# A nanobody against a DUF4262 domain-containing protein

The starting design is a nanobody (VHH) modelled against a DUF4262 domain-containing protein from Streptomycetaceae. All structures and outcomes here are predictions, untested by experiment.

Target: MAHVQEHGWHVIGVGGGGDVPDWAFTVGLWHSHRIPEISMFGLDLHGLMHWVGDAATLLRDGAPREPGILLPDVVEGYQLRLQSVDNSWYRALFGTAVGFYRQTPVPIVQMVWPDREHRWPSDEQASPGCRAQPNLHLPVGRHPQGVWTEEAAWP

Starting nanobody: EVQLVESGGGLVQPGGSLRLSCAASGFTFSKSAMSWVRQAPGKGLEWVATIGGRGSWTDYVDSVKGRFTISRDNAKKSLYLQMNSLRAEDTAVYYCAKGNNYYPGVGPEYRGQGTLVTVSS

Computed backbone of the complex, before any changes:
């Protein structure tokens, strides 16, 4: 509750561990602005928290917010893609948001970043770091086995 | 407190080699990806390479692929950059950075003081 009041939301950063990448997400965007919570994965945690915060500001200020929409102006020179997060990931990756909303499922989107050649994680030619992002549109049970589906990877 | 200390920079002729080292402390090294970033005179920070926490994957900017090799020794809490076939455009201050710093922009949360690499005839 405490820091949601300064901006209407708070950004949580999570250090993954080992080969599990870091991630960040908002808490309070839905409460304050009826905007989906925003998450981002697989980069330096300071950068993730910064870009998630910038994206929150853009959406608050009227940028399109639908899943599948390309979002310019968060990372200079790149478009990021907003992708829906299946509810099955919520307790594993977004526990603070689940607690804040008292177990009421609210919409969460993933801000997906491309590699420097503008390829998406689904492209086998994309850089290894880009491909390491999870595909949270898939339910947990349909996601490829790996770091994101292992219990030890979740906080 | 997170500390990163780079070493191994110096003056080298084009075509030469250098090996940079980075000593890390103040965090669980093996749980973090690590990057090298560099800053040429008068330019912003540029990402060079990243290695996963257990070393299972690496990624490089295209201009250094085949010439530079990132590696780590988790027992020694050390990150390395082997730089071969050096070119004048590789001249920069090289920084060891915590995390995957693939995108430019905000800069790394934690980086060292840097080590200067000068590639000059």
């Amino acid at each position: 509750m405490a820091h949601v009041q300064e901006h209407g939301w708070h950004v949580i950063g999570v250090g993954g561990g080992g080969d599990v990448p870091d991630w960040a997400f908002t808490v309070g965007l839905w409460h304050s602005h009826r905007i989906p919570e925003i998450s981002m994965f697989g980069l330096d945690l300071h950068g993730l928290m910064h870009w998630v915060g910038d994206a929150a500001t853009l959406l608050r200020d009227g940028a399109p917010r639908e899943p599948g929409i390309l979002l310019p102006d968060v990372v200079e020179g790149y478009q990021l893609r907003l992708q829906s997060v299946d509810n099955s990931w919520y307790r594993a990756l977004f526990g603070t948001a689940v607690g804040f909303y008292r177990q009421t499922p609210v919409p969460i989107v993933q801000m997906v970043w491309p590699d420097r050649e503008h390829r998406w994680p689904s492209d086998e030619q994309a850089s290894p770091g880009c491909r390491a992002q999870p595909n949270l549109h898939l339910p947990v049970g349909r996601h490829p086995q790996g770091v994101w589906t292992e219990e030890a990877a979740w906080p | 407190e997170v500390q990163l200390v780079e070493s191994g920079g110096g003056l080298v002729q084009p075509g030469g080699s250098l090996r940079l080292s980075c000593a890390a402390s103040g965090f669980t090294f093996s749980k973090s990806a690590m990057s090298w970033v560099r800053q040429a005179p008068g330019k912003g920070l540029e990402w060079v390479a990243t290695i996963g926490g257990r070393g299972s994957w690496t990624d490089y900017v295209d201009s250094v692929k085949g010439r530079f090799t990132i590696s780590r020794d988790n027992a020694k809490k050390s990150l390395y950059l082997q730089m071969n076939s050096l070119r004048a455009e590789d001249t920069a201050v090289y920084y060891c950075a915590k995390g995957n710093n693939y995108y430019p922009g905000v800069g790394p949360e934690y980086r060292g003081q840097g080590t200067l690499v000068t590639v000059s005839s």

Numbering is sequential along each chain and follows no antibody scheme. The nanobody's CDR1 and CDR2 loops meet the target's Gly17–Asp19 loop, and CDR2 also rests on target Pro128 and Gly129. CDR3 lies across a hydrophobic patch formed by target Leu43, Trp51, Val75, Tyr78 and Trp113, and hydrogen-bonds to target Gly42, Asp44, Pro114 and Arg116.

Each mutant is made from the incumbent, the best design so far, and compared with it.

## CDR3 and the contacts around target Asp19

Problem: What does Pro104Tyr do in CDR3?

Solution: The mutant is predicted to bind far more weakly. Pro104 only grazes target Trp51 and Arg116, yet with tyrosine the nanobody cannot be placed reliably. Proline may hold the loop in shape, or the aromatic ring may be too large.

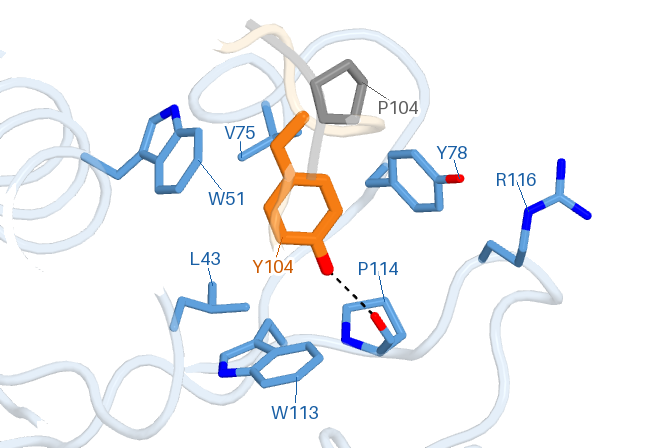
Pro104Tyr, with the old side chain gray, the new one orange and target residues, including Trp51 and Arg116, blue. In every panel, a dashed line is a polar contact in that particular model; a bond that most other predictions lack is treated as absent in the text.

Problem: Does shortening a CDR3 acid through Glu109Asp matter?

Solution: Predicted affinity hardly changes, and the incumbent stays. Glu109 touches target His46 and hydrogen-bonds through its backbone to target Asp44, while bringing its own negative charge near that acid. Asp109 makes no lasting contact, so lost attraction and relieved repulsion may cancel.

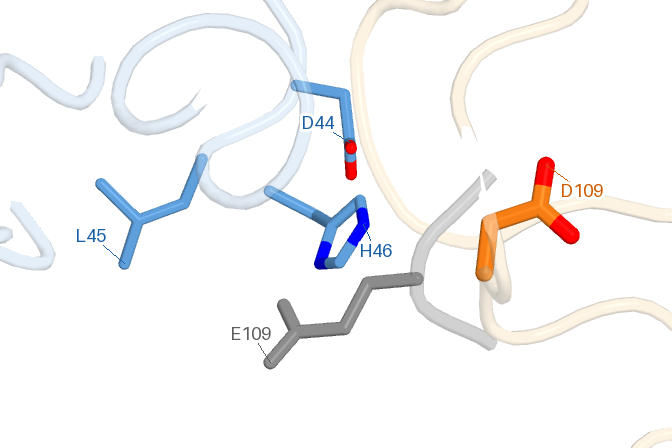
Glu109Asp beside target Asp44, Leu45 and His46.

Problem: How does Lys31Thr + Gly52Lys, spanning CDR1 and CDR2, fare?

Solution: The pair is expected to reduce affinity sharply. In the incumbent, Lys31 rests on target Gly17 and Gly52 brushes target Asp19; the mutant has no dependable modelled arrangement. Lysine may crowd position 52, but neither substitution is tested alone.

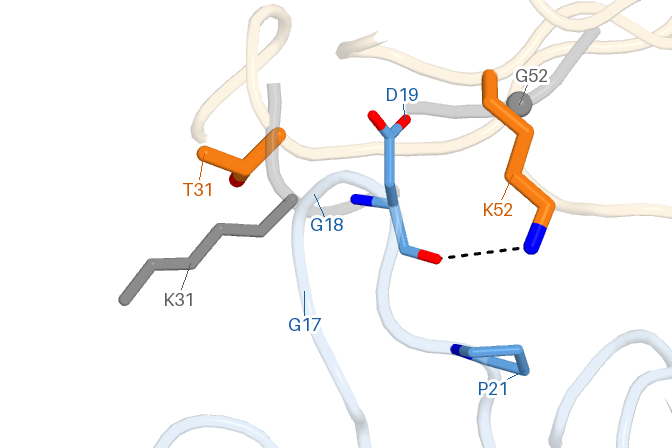
Lys31Thr + Gly52Lys with target Gly17, Gly18, Asp19 and Pro21.

## The start of CDR3 and the edge of CDR2

Problem: What happens when Asn100Asp adds a charge to CDR3?

Solution: Weaker binding is predicted. Asn100 hydrogen-bonds to the backbone of target Gly42 and Asp44, whereas Asp100 keeps only the contact with target Leu43. Binder Tyr102 also loses contacts, and gains elsewhere, including a salt bridge from binder Asp62 to target Arg119, do not compensate. Aspartate lacks the amide's hydrogen-bond donor and may be repelled by target Asp44.

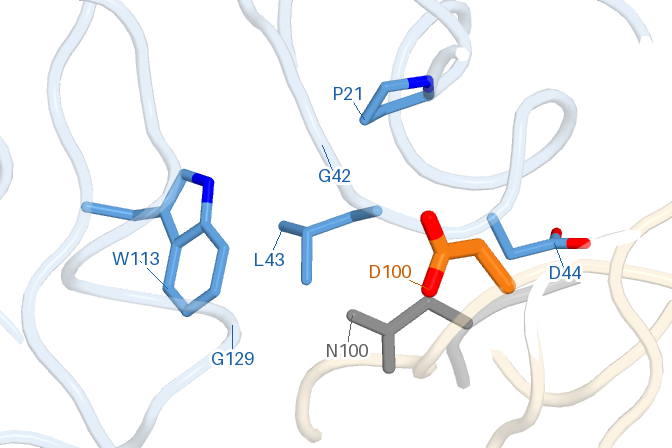
Asn100Asp near target Gly42, Leu43 and Asp44.

Problem: What follows from Thr58Ala in CDR2?

Solution: This mutant is predicted to bind more tightly and becomes the incumbent. Threonine and alanine both scarcely reach target Pro128, so the contacts do not explain the gain.

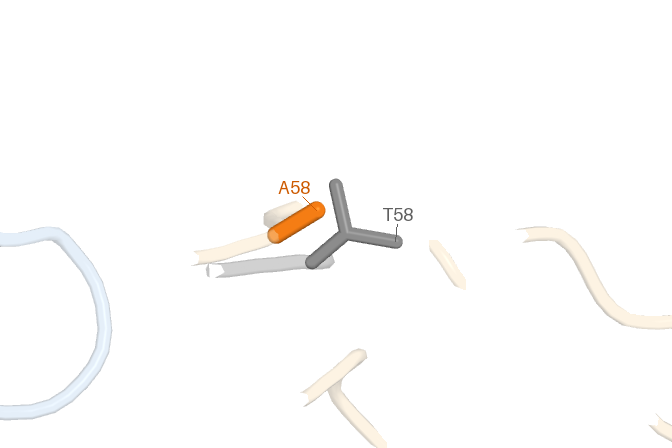
Thr58Ala, with no target residue close enough to draw.

Problem: What if Ala58Thr + Asn100Pro restores that threonine and puts proline in CDR3?

Solution: A large drop in affinity is expected. Pro100 touches target Leu43 and Asp44 but, having no NH to donate, loses the asparagine's hydrogen bonds. Binder Trp57 also leaves target Pro128 and Gly129. Thr58 remains peripheral, although restoring it undoes a favorable substitution, so both changes may contribute.

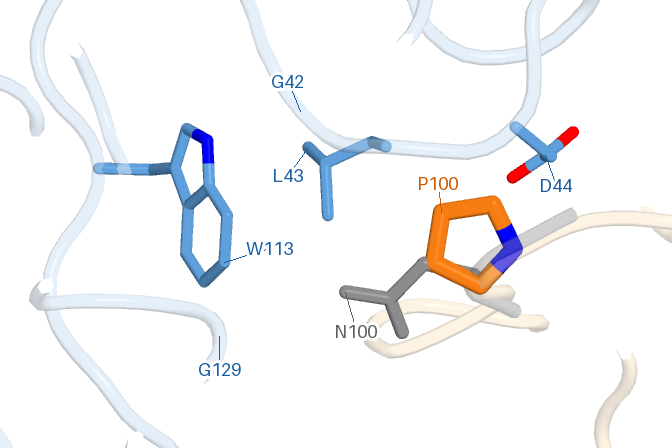
Asn100Pro with target Gly42, Leu43, Asp44 and Trp113.

## The hydrophobic patch

Problem: How does Lys31Asp + Tyr103Leu, in CDR1 and CDR3, compare?

Solution: The pair is expected to enhance affinity, and both substitutions carry forward. Where Lys31 leans on target Gly18, Asp31 hydrogen-bonds to that backbone and touches target Gly17. Leu103 gives up tyrosine's hydrogen bond to target Pro114 but still covers the hydrophobic patch, and binder Pro104 now reaches target Val75 and Tyr78. The smaller leucine may let CDR3 settle closer, though the credit cannot be divided.

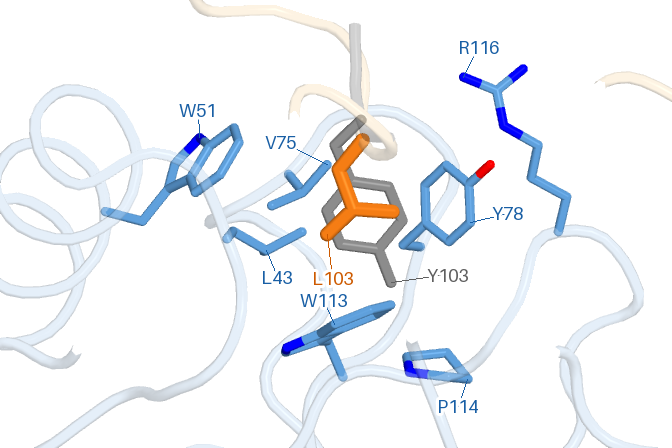
Tyr103Leu among target Leu43, Trp51, Val75, Tyr78 and Trp113.

Problem: What does Leu103Pro do at the same CDR3 position?

Solution: Binding is predicted to be much weaker. Proline retains target Leu43 and Trp51 but loses Val75, Tyr78 and Trp113, while binder Pro104 and Val106 also shed contacts. It is probably too short to cover the patch and may distort the loop.

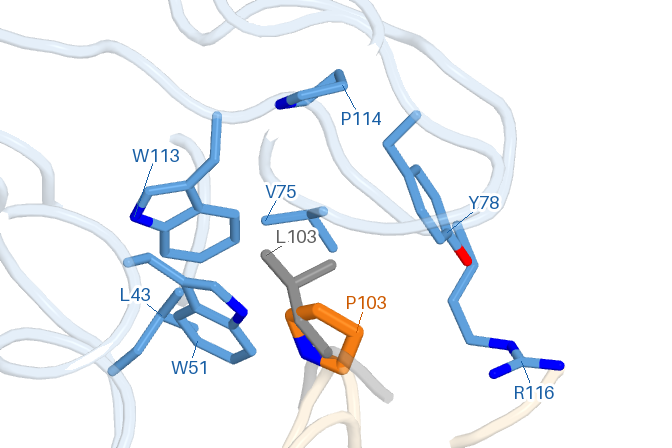
Leu103Pro facing target Leu43, Trp51, Val75, Tyr78 and Trp113.

Problem: Does enlarging a CDR3 side chain with Val106Ile change anything?

Solution: The mutant is predicted to bind about equally well, and valine stays. Both residues lie against target Gly47, His50 and Trp51, so the extra carbon seems to fit without finding a new partner.

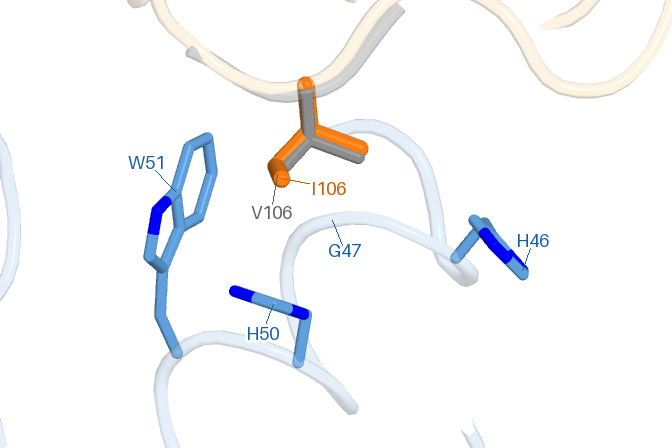
Val106Ile against target His46, Gly47, His50 and Trp51.

## The target loops bearing Asp19, Asp44 and Arg116

Problem: What is the effect of Gly52Ser in CDR2?

Solution: Tighter binding is predicted, making this mutant the incumbent. Glycine only brushes target Asp19, whereas serine hydrogen-bonds to it. A small hydroxyl side chain apparently suits this carboxylate, without the bulk of the lysine tried earlier.

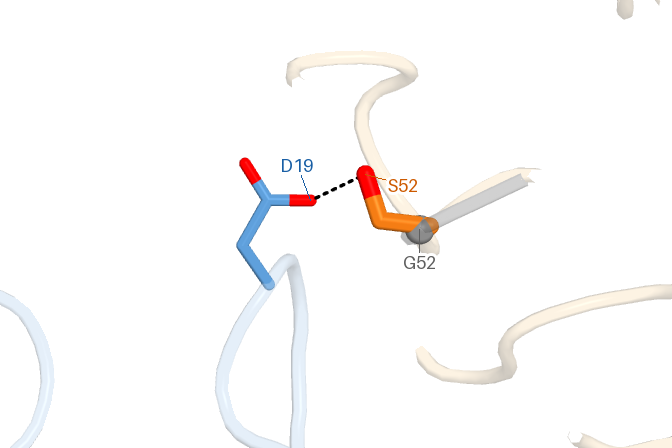
Gly52Ser beside target Asp19.

Problem: How does CDR3 respond to Tyr102His + Leu103Arg?

Solution: These substitutions are expected to reduce affinity greatly. His102 still touches target Trp113 and Arg116 but loses the hydrogen bonds to Arg116 and the contacts with target Asp115 and Ser127. Arg103 loses target Leu43 and Trp113. Placing a charge on the hydrophobic patch is a plausible cost, though it is not isolated here.

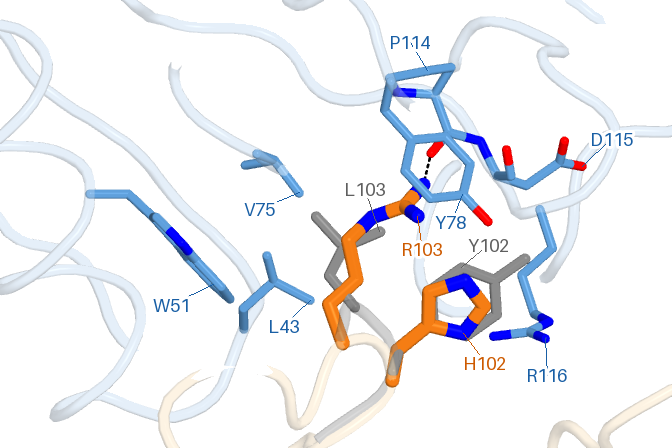
Tyr102His + Leu103Arg with target Leu43, Trp51, Tyr78 and Arg116.

Problem: What comes of Asp31Lys + Asn101His, in CDR1 and CDR3?

Solution: Expected affinity is about the same, and neither substitution is kept. Lys31 retains target Gly17 but loses the hydrogen bond to target Gly18, while His101 meets target Asp44 more fully than asparagine does. Either both positions are tolerant or the effects offset each other.

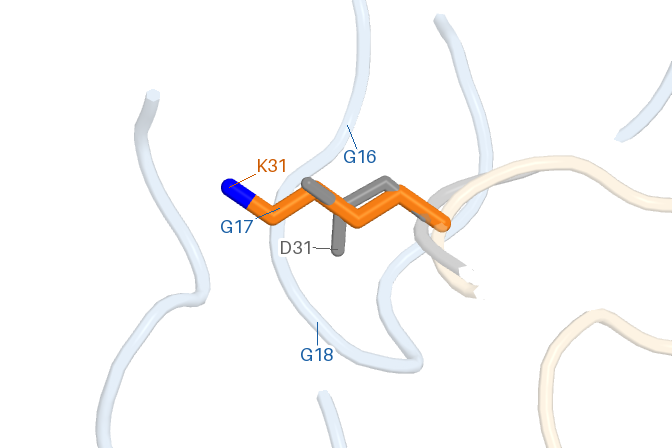
Asp31Lys beside target Gly16, Gly17 and Gly18.

Problem: What happens when Tyr102Val removes an aromatic ring from CDR3?

Solution: Little change in affinity is predicted, so tyrosine remains. Valine loses target Asp115, Ser127 and the hydrogen bond to the Arg116 backbone. It still touches target Trp113 and Arg116, and its own backbone still bonds to Arg116, which suggests that these contacts suffice.

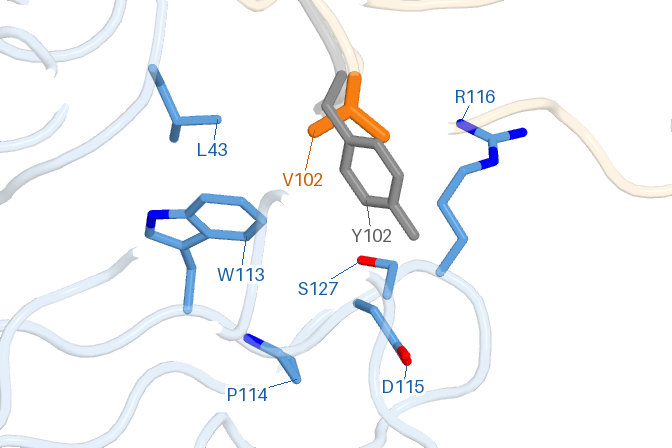
Tyr102Val near target Trp113, Asp115, Arg116 and Ser127.

Problem: Where does Gly53Tyr + Arg54Asn in CDR2 lead?

Solution: The mutant is predicted to bind far more weakly. Gly53 and Arg54 both offer backbone hydrogen bonds to target Asp19, and after their replacement no reliable complex emerges. This stretch may need glycine's small size or flexibility, although losing arginine could also matter.

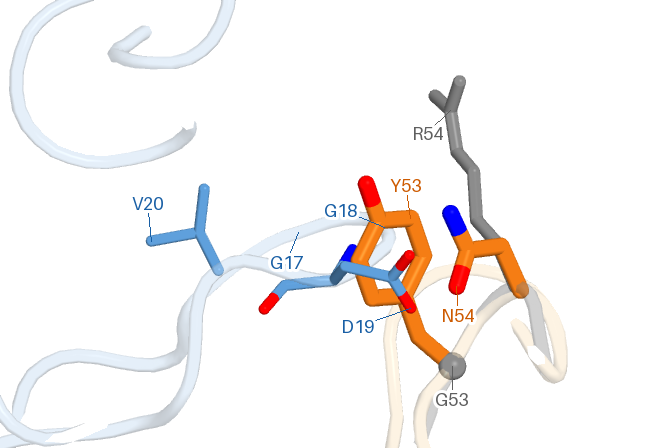
Gly53Tyr + Arg54Asn laid onto the incumbent's pose, with target Gly17, Gly18, Asp19 and Val20.

Problem: Does Asn101Ser in CDR3 make a difference?

Solution: Predicted binding is essentially unchanged, and the incumbent stands. Both side chains only skim target Asp44, consistent with a tolerant position. Binder Asp59 loses its hydrogen bond to target Ser127 at no evident cost.

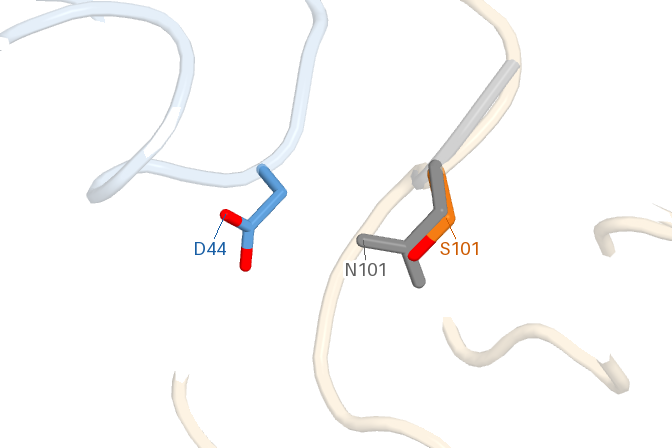
Asn101Ser beside target Asp44.

Problem: How does CDR2 respond to Gly53Lys + Asp59Leu?

Solution: Affinity is expected to fall steeply. Lys53 forms a salt bridge with target Asp22 and bonds to the backbone of target Gly16 and Val20, but positions 52 and 53 lose their hydrogen bonds to target Asp19, and binder Asp31 disengages. Leu59 trades a hydrogen bond to target Ser127 and contact with Pro128 for packing against Ser127 and Gly129. Either substitution may contribute, and the new contacts seem not to repay the disruption.

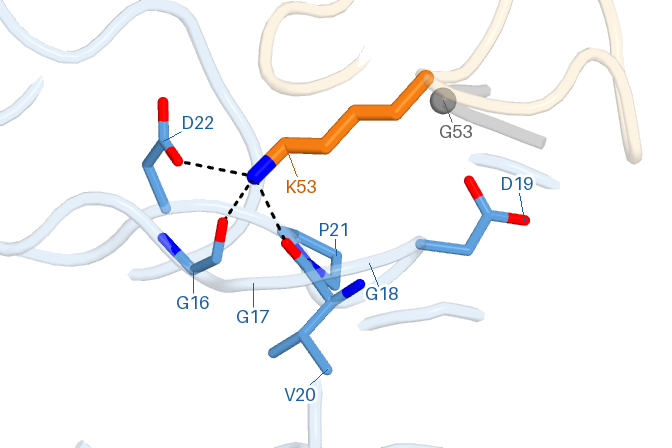
Gly53Lys along the target stretch from Gly16 to Asp22.

Problem: What does Asn100His do in CDR3?

Solution: It is predicted to bind more weakly. Histidine preserves the hydrogen bonds to target Gly42 and Asp44 and the contact with Leu43, and adds target Trp113 and Gly129. The contacts do not explain the loss; perhaps the ring fits less comfortably than the compact amide.

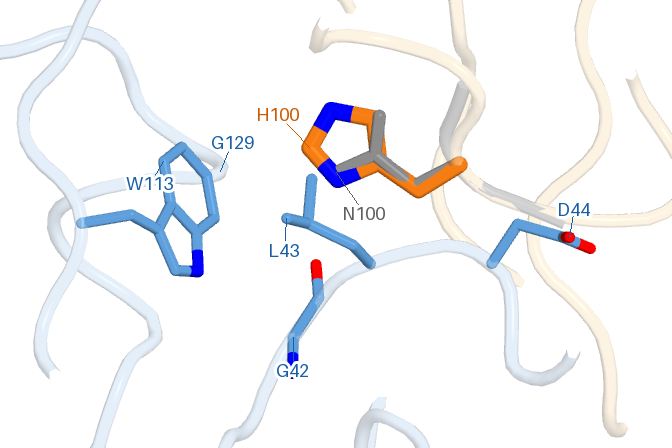
Asn100His with target Gly42, Leu43, Asp44, Trp113 and Gly129.

## The whole interface

The best design in the series carries Lys31Asp + Gly52Ser + Thr58Ala + Tyr103Leu. Its interface is modelled with confidence, and it is predicted to bind far more tightly than the start.

Final nanobody: EVQLVESGGGLVQPGGSLRLSCAASGFTFSDSAMSWVRQAPGKGLEWVATISGRGSWADYVDSVKGRFTISRDNAKKSLYLQMNSLRAEDTAVYYCAKGNNYLPGVGPEYRGQGTLVTVSS

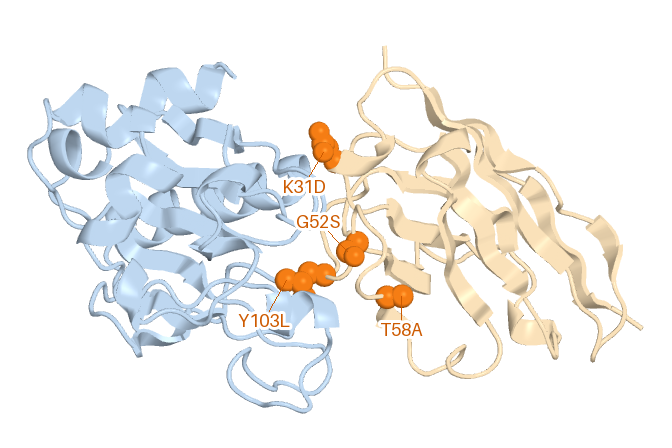
The final complex, with the target pale blue, the binder pale orange and side chains that differ from the start as orange spheres.

The predictions favor a binder that surrounds target Asp19 with hydrogen bonds, from Ser52, Ser56 and the backbone of Gly53 and Arg54, while Trp57 rests on target Pro128 and Gly129. In CDR3 they favor the neutral amide of Asn100 against the target backbone and leucine at 103 spanning the hydrophobic patch, supported by Pro104 and valine or isoleucine at 106. Alanine is preferred to threonine at 58 for unclear reasons, and binder positions 101, 102, 109 and probably 31 allow some variation.

The predictions argue against aspartate, histidine or proline at 100, proline at 103 and tyrosine at 104, and against bulky residues at 52 or 53 and arginine at 103. For Pro100 and that last group, the evidence comes only from paired substitutions.